Changing a minibinder one residue at a time against a DUF3343 protein

The target is the DUF3343 domain-containing protein from Falseniella ignava, or possibly one domain of it.

Target sequence: MRLNVYVSFEDLYEAIEYDKIAKERGLSGKLVSVPREISSGCGYAWRTRRHSVSQLHQMMEDIKFSAIHDLS

Starting binder sequence: SLPEMLKKAIDVMQNVIDQLDEEAKDEQEETVERSKKVLKQYRKYYNEYIKTGDPKLVKKMKELENEMSKLIAEFQALAQ

Here is the predicted structure of the unmutated complex.
């Protein structure tokens, strides 16, 4: 099953920190520009094809982000 | 460390510019070219910061990060 989930941020450094910690915790994803469907944030998002919204809340709740968007 | 964070910021901005360049339509080409120029100047300040440790260079780099964010937003607005 292929997911399409994005995490948005207020600034670039939140995005970088999120990506770093996600990698350290074994999550699969990468930093990209926000898609057109997401109109908030600093223009950067973390995209995953492997992790659900609930999994990200469970595993990354302590890391700062603006919102999680399920575009699957 | 700050040098590691700034290097990662360069990598992220480069990857995003490459994505925008691949996706750009005619009306977005100028915005992509401007973003490339911003990152080129950012790399120049980064290289000088590594040599000197001058905190004024970090301030200039942060201004360019804000400019990059505006250019990304401009790109997306032109796509609508």

Every structure and binding outcome here is a computer prediction, not a laboratory measurement.

Candidate 1. K8R, in the binder's first helix, is expected to help and becomes the baseline. The lysine lies against target I16 and forms a salt bridge with target D19, but sits near the like charge of target K23. Arginine keeps I16 and reaches target K20, another positive residue, while the salt bridge disappears and binder V12 loses touch with target L12. Charge pairing therefore offers little explanation; the broad, flat end of arginine may simply fit the surface better.

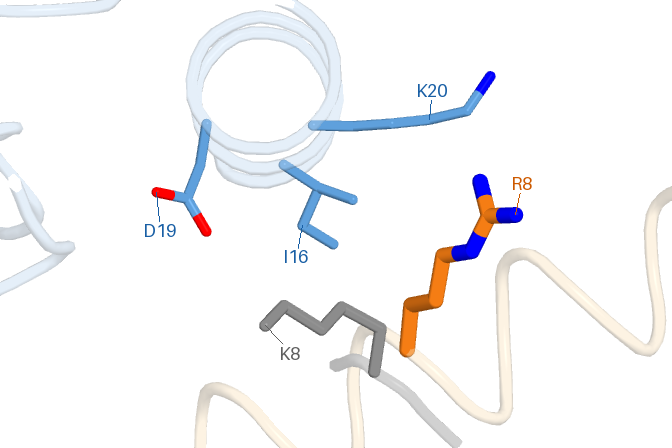
K8R is shown with target I16, D19 and K20, with the old side chain in gray, the new one in orange and target residues in blue. In every panel, a dashed line is a polar contact in that particular model; the text counts only contacts that most of the models share.

Candidate 2. Q80R, at the binder's C-terminal end, is expected to make little difference, so the baseline stands. Glutamine rests against target R36 and hydrogen bonds to it, whereas arginine only grazes it, perhaps because both are positive. Losing these contacts at no clear cost suggests that this loop position contributes little.

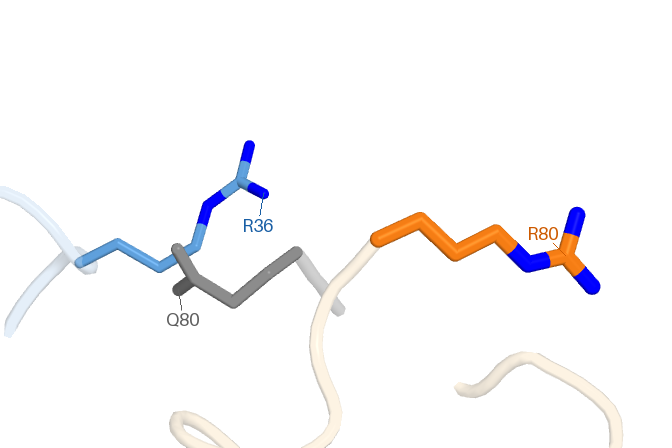
Q80R is shown beside target R36.

Candidate 3. V12A, in the first helix, is expected to hurt badly and is dropped. Valine sits against target L31 and Y44, both on strands. Alanine makes only glancing contact with these and with target L12 and I16, and binder Q80 also comes away from target R36. Removing two methyl groups probably leaves a hydrophobic space underfilled.

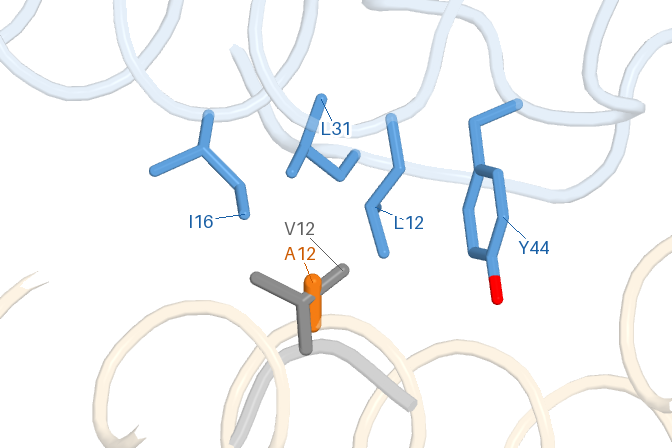
V12A is shown among target L12, I16, L31 and Y44.

Candidate 4. Farther along the first helix, Q19E is expected to help, and it joins K8R in the baseline. Glutamine leans on target V32, while glutamate instead forms a salt bridge with target K30. The two side chains are nearly the same size, so the benefit plausibly comes from placing a negative charge within reach of that lysine.

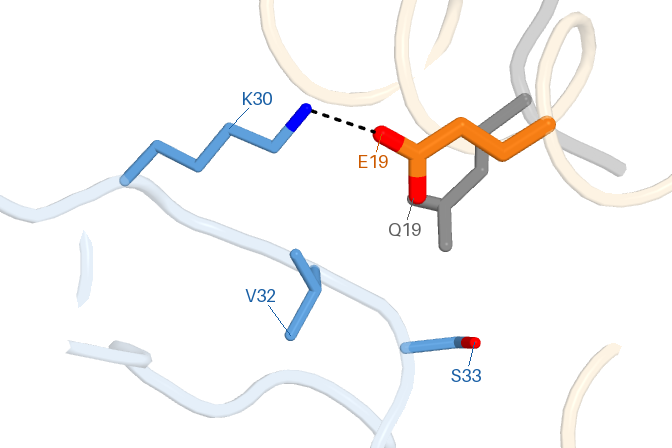
Q19E is shown with target K30, V32 and S33.

Candidate 5. M5G, near the start of the first helix, is expected to hurt greatly, and methionine stays. Its long, nonpolar side chain covers Y13 and I16 on a target helix, which glycine scarcely reaches. New contacts appear, from binder A9 and K62 to target Y13 and from binder I72 to target S33, but they do not compensate. The likely cost is lost hydrophobic burial, possibly compounded by glycine's tendency to loosen helices.

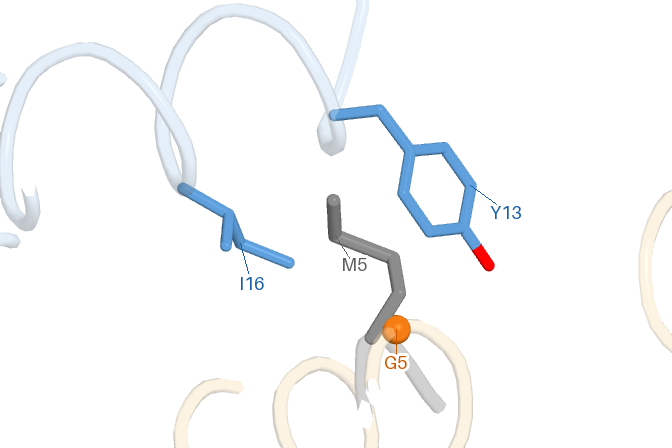
M5G is shown against target Y13 and I16.

Candidate 6. In the binder's third helix, E65F is expected to hurt severely and is set aside. Glutamate lies along target L12 and Y13 and hydrogen bonds to the tyrosine. With phenylalanine, the binding arrangement cannot be predicted reliably, so there are no new contacts to interpret. A rigid ring may be too bulky here, but that is only an inference.

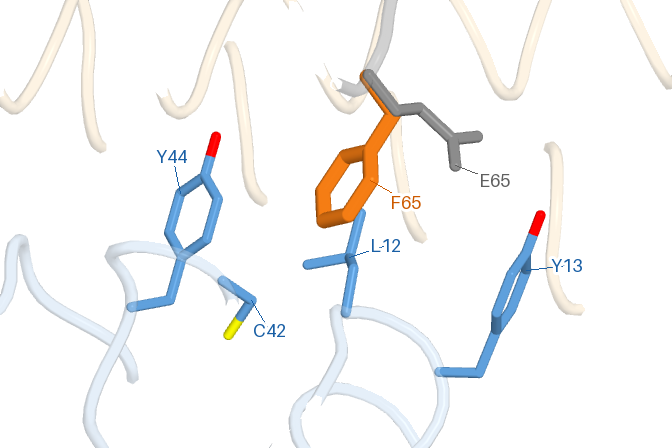
E65F is shown with target L12, Y13, C42 and Y44.

Candidate 7. I72V, also in the third helix, is expected to hurt and is not kept. Isoleucine fits against target G43 and Y44. Valine retains G43 and picks up target S33 but loses Y44, and binder S69 no longer nestles against target C42. Isoleucine's extra carbon seems to supply the reach needed to meet the tyrosine.

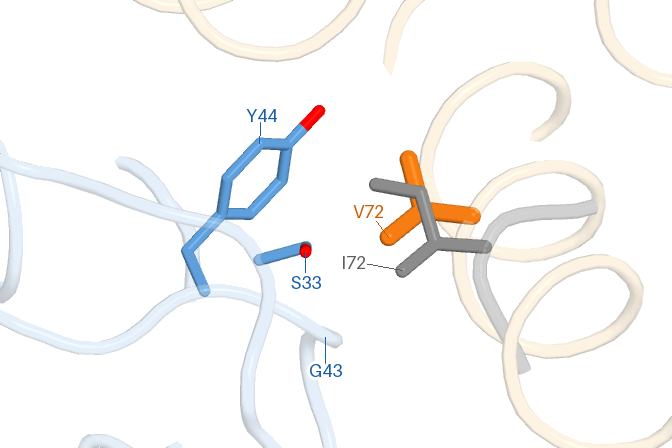
I72V is shown near target S33, G43 and Y44.

Candidate 8. The third-helix change M68W is expected to hurt a great deal, leaving the baseline as it is. Methionine only brushes target Y44, and the tryptophan version yields no trustworthy model of the complex, so contacts cannot explain the result. Light contact with the target need not mean spare room: a large ring might crowd the interface or the binder's own helices.

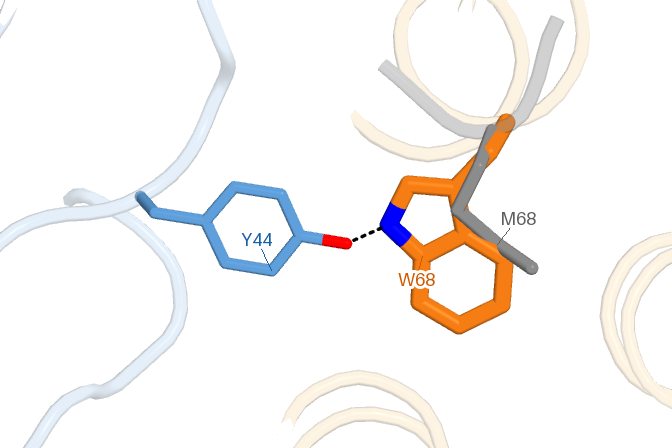
M68W is shown beside target Y44.

Candidate 9. Back in the first helix, V16F is expected to hurt sharply and is discarded. Valine rests on target V32, S33 and Y44; phenylalanine exchanges S33 for target L31. Elsewhere, binder E19 loses its salt bridge to target K30, and binder S69 moves its hydrogen bond from the backbone of target C42 to that of G43. Binder V12 gains contact with target I16, and binder K62 pairs with target D11. Such scattered effects suggest that the ring pushes the binder into a less favorable position.

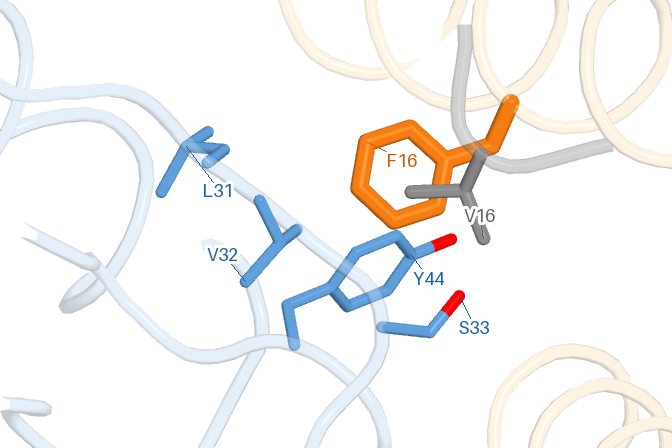
V16F is shown with target L31, V32, S33 and Y44.

Candidate 10. E65I is expected neither to help nor to hurt, so glutamate remains in the third helix. Isoleucine still lies against target L12 and Y13 but cannot make the hydrogen bond to Y13. Binder E19 trades its salt bridge with target K30 for hydrogen bonds to target S33, and binder V12 gains target L12. Meanwhile, binder V16 loses target V32, and binder Q76 loses a hydrogen bond to target S33. Taken with E65F, this suggests that fit matters more than charge at position 65, though the other shifts may mask a cost.

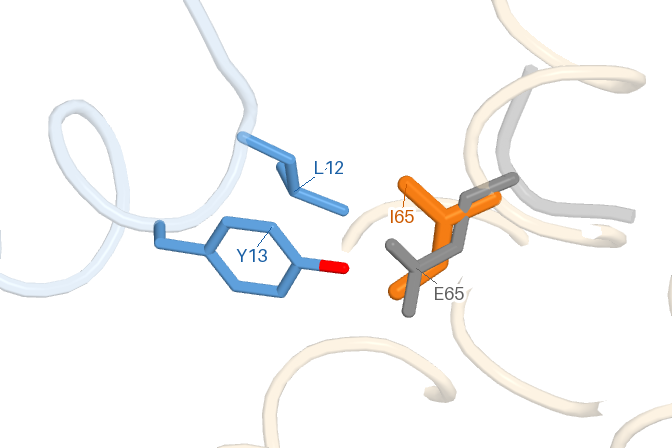
E65I is shown against target L12 and Y13.

Candidate 11. R8Y, in the first helix, is expected to leave binding about the same and is not adopted. In the current baseline, arginine rests only on target I16. Tyrosine keeps that contact, reaches target K20 and hydrogen bonds to target D19. A positive charge appears unnecessary at this position, and additional contacts do not automatically improve a prediction.

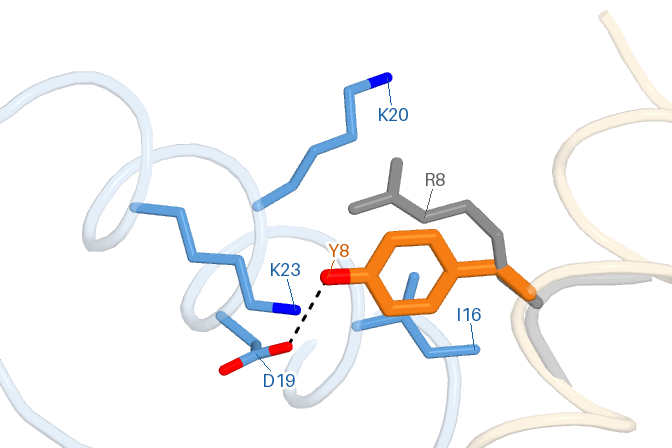
R8Y is shown with target I16, D19, K20 and K23.

Candidate 12. V16L is expected to hurt, so the first helix keeps its valine. Both side chains meet target V32, S33 and Y44, but with leucine, binder Q76 loses its hydrogen bond to the backbone of target V34. Leucine costs less than the larger phenylalanine does, which is consistent with a tight space where added bulk disturbs contacts elsewhere.

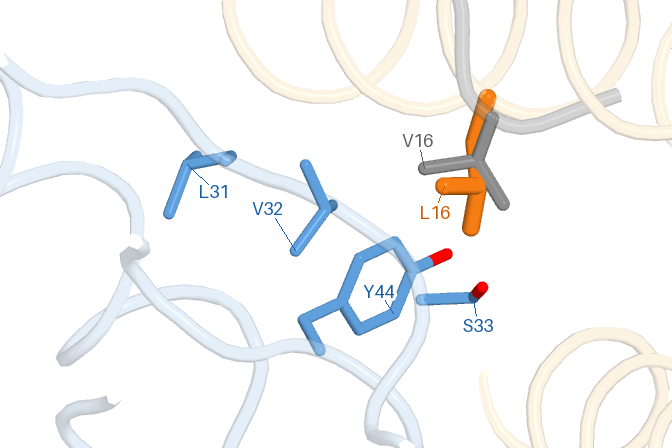
V16L is shown among target L31, V32, S33 and Y44.

Candidate 13. One helical turn earlier, V12I is expected to hurt and is left out. Isoleucine preserves valine's contacts with target L31 and Y44 and adds target I16, but the salt bridge from binder E19 to target K30 is lost. Since the smaller alanine also does poorly, this site appears closely matched to valine's size.

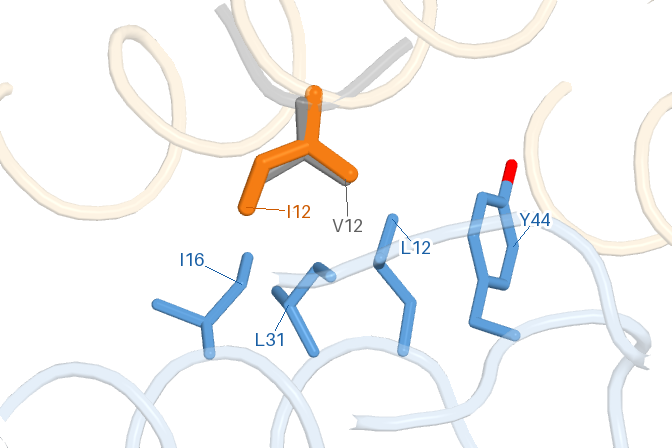
V12I is shown with target L12, I16, L31 and Y44.

Candidate 14. R8H is expected to hurt, and arginine is retained. Histidine touches target I16 just as arginine does, while binder S69, over in the third helix, loses its close packing with target C42. The local contacts do not explain the decline. Histidine is shorter than arginine or tyrosine and may cover this patch less well.

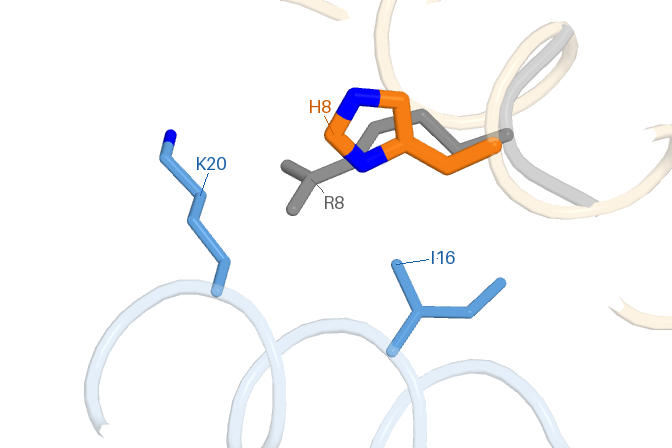
R8H is shown near target I16 and K20.

Candidate 15. The first-helix change V12S is expected to hurt heavily and goes no further. Valine is seated against target L31 and Y44, whereas the serine version cannot be placed on the target with confidence. Serine is both small and polar, so it probably leaves a gap while bringing a hydroxyl into largely nonpolar surroundings.

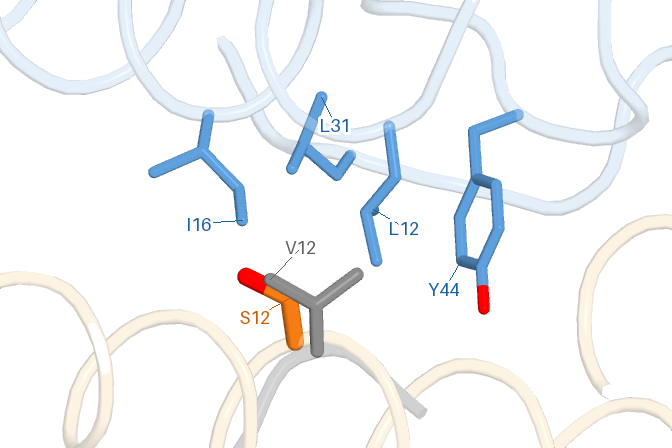
V12S is shown among target L12, I16, L31 and Y44.

Candidate 16. A73F, in the third helix, is expected to help and enters the baseline. Alanine has no consistent contact with the target, but phenylalanine spreads across target loop residues V34, S39, S40, G41, C42 and G43. Glycines and serines leave the backbone accessible, which may give a flat ring a good surface to lie on. That gain apparently outweighs the loss of packing between binder E65 and target L12 and between binder S69 and target C42, along with the hydrogen bond from binder Q76 to target S33.

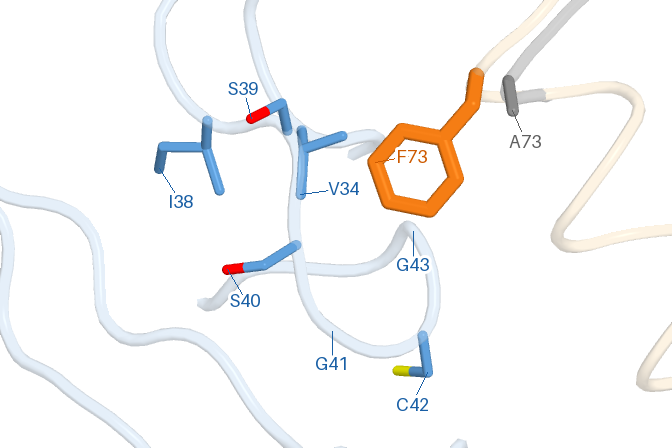
A73F is shown with target V34, I38, S39, S40, G41, C42 and G43.

The best design overall carries K8R, Q19E and A73F. Its predicted binding is far better than that of the starting binder, and its interface is modelled with confidence.

Final binder sequence: SLPEMLKRAIDVMQNVIDELDEEAKDEQEETVERSKKVLKQYRKYYNEYIKTGDPKLVKKMKELENEMSKLIFEFQALAQ

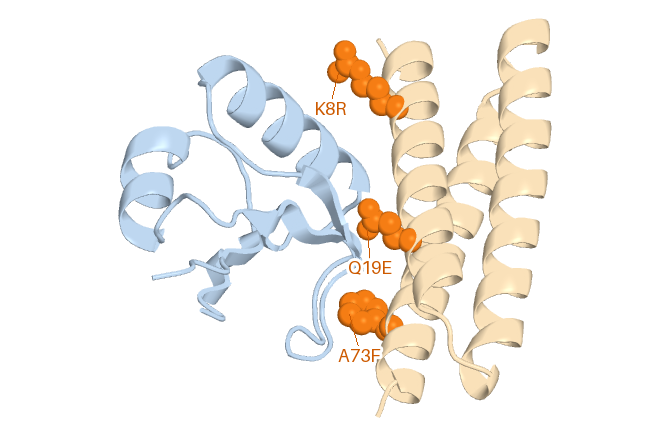
The whole final complex is shown with the target in pale blue, the binder in pale orange and the side chains that differ from the start as orange spheres.

For this target, the predictions favor a closely fitted hydrophobic core supplied by the binder's first and third helices. Binder M5 provides a long nonpolar side chain over target Y13 and I16. Binder V12, V16 and I72 gather around target Y44, with valine preferred at 12 and 16 and the longer isoleucine at 72. Binder position 73 has room for an aromatic ring against the target loop from S39 to G43.

Around that core, the predictions favor glutamate at binder position 19, near target K30, and arginine or tyrosine at position 8, over target I16. Position 65 accepts glutamate or isoleucine against target Y13, and position 80 tolerates glutamine or arginine. Binder S69 and Q76 hydrogen bond to the backbone of target C42 and V34, respectively, and binder A9 and M13 touch target L12, although no candidate tests these positions directly.

The predictions disfavor shrinking binder positions 5, 12 or 72, enlarging 12 or 16, placing serine at 12 or histidine at 8, and introducing a bulky aromatic ring at 65 or 68.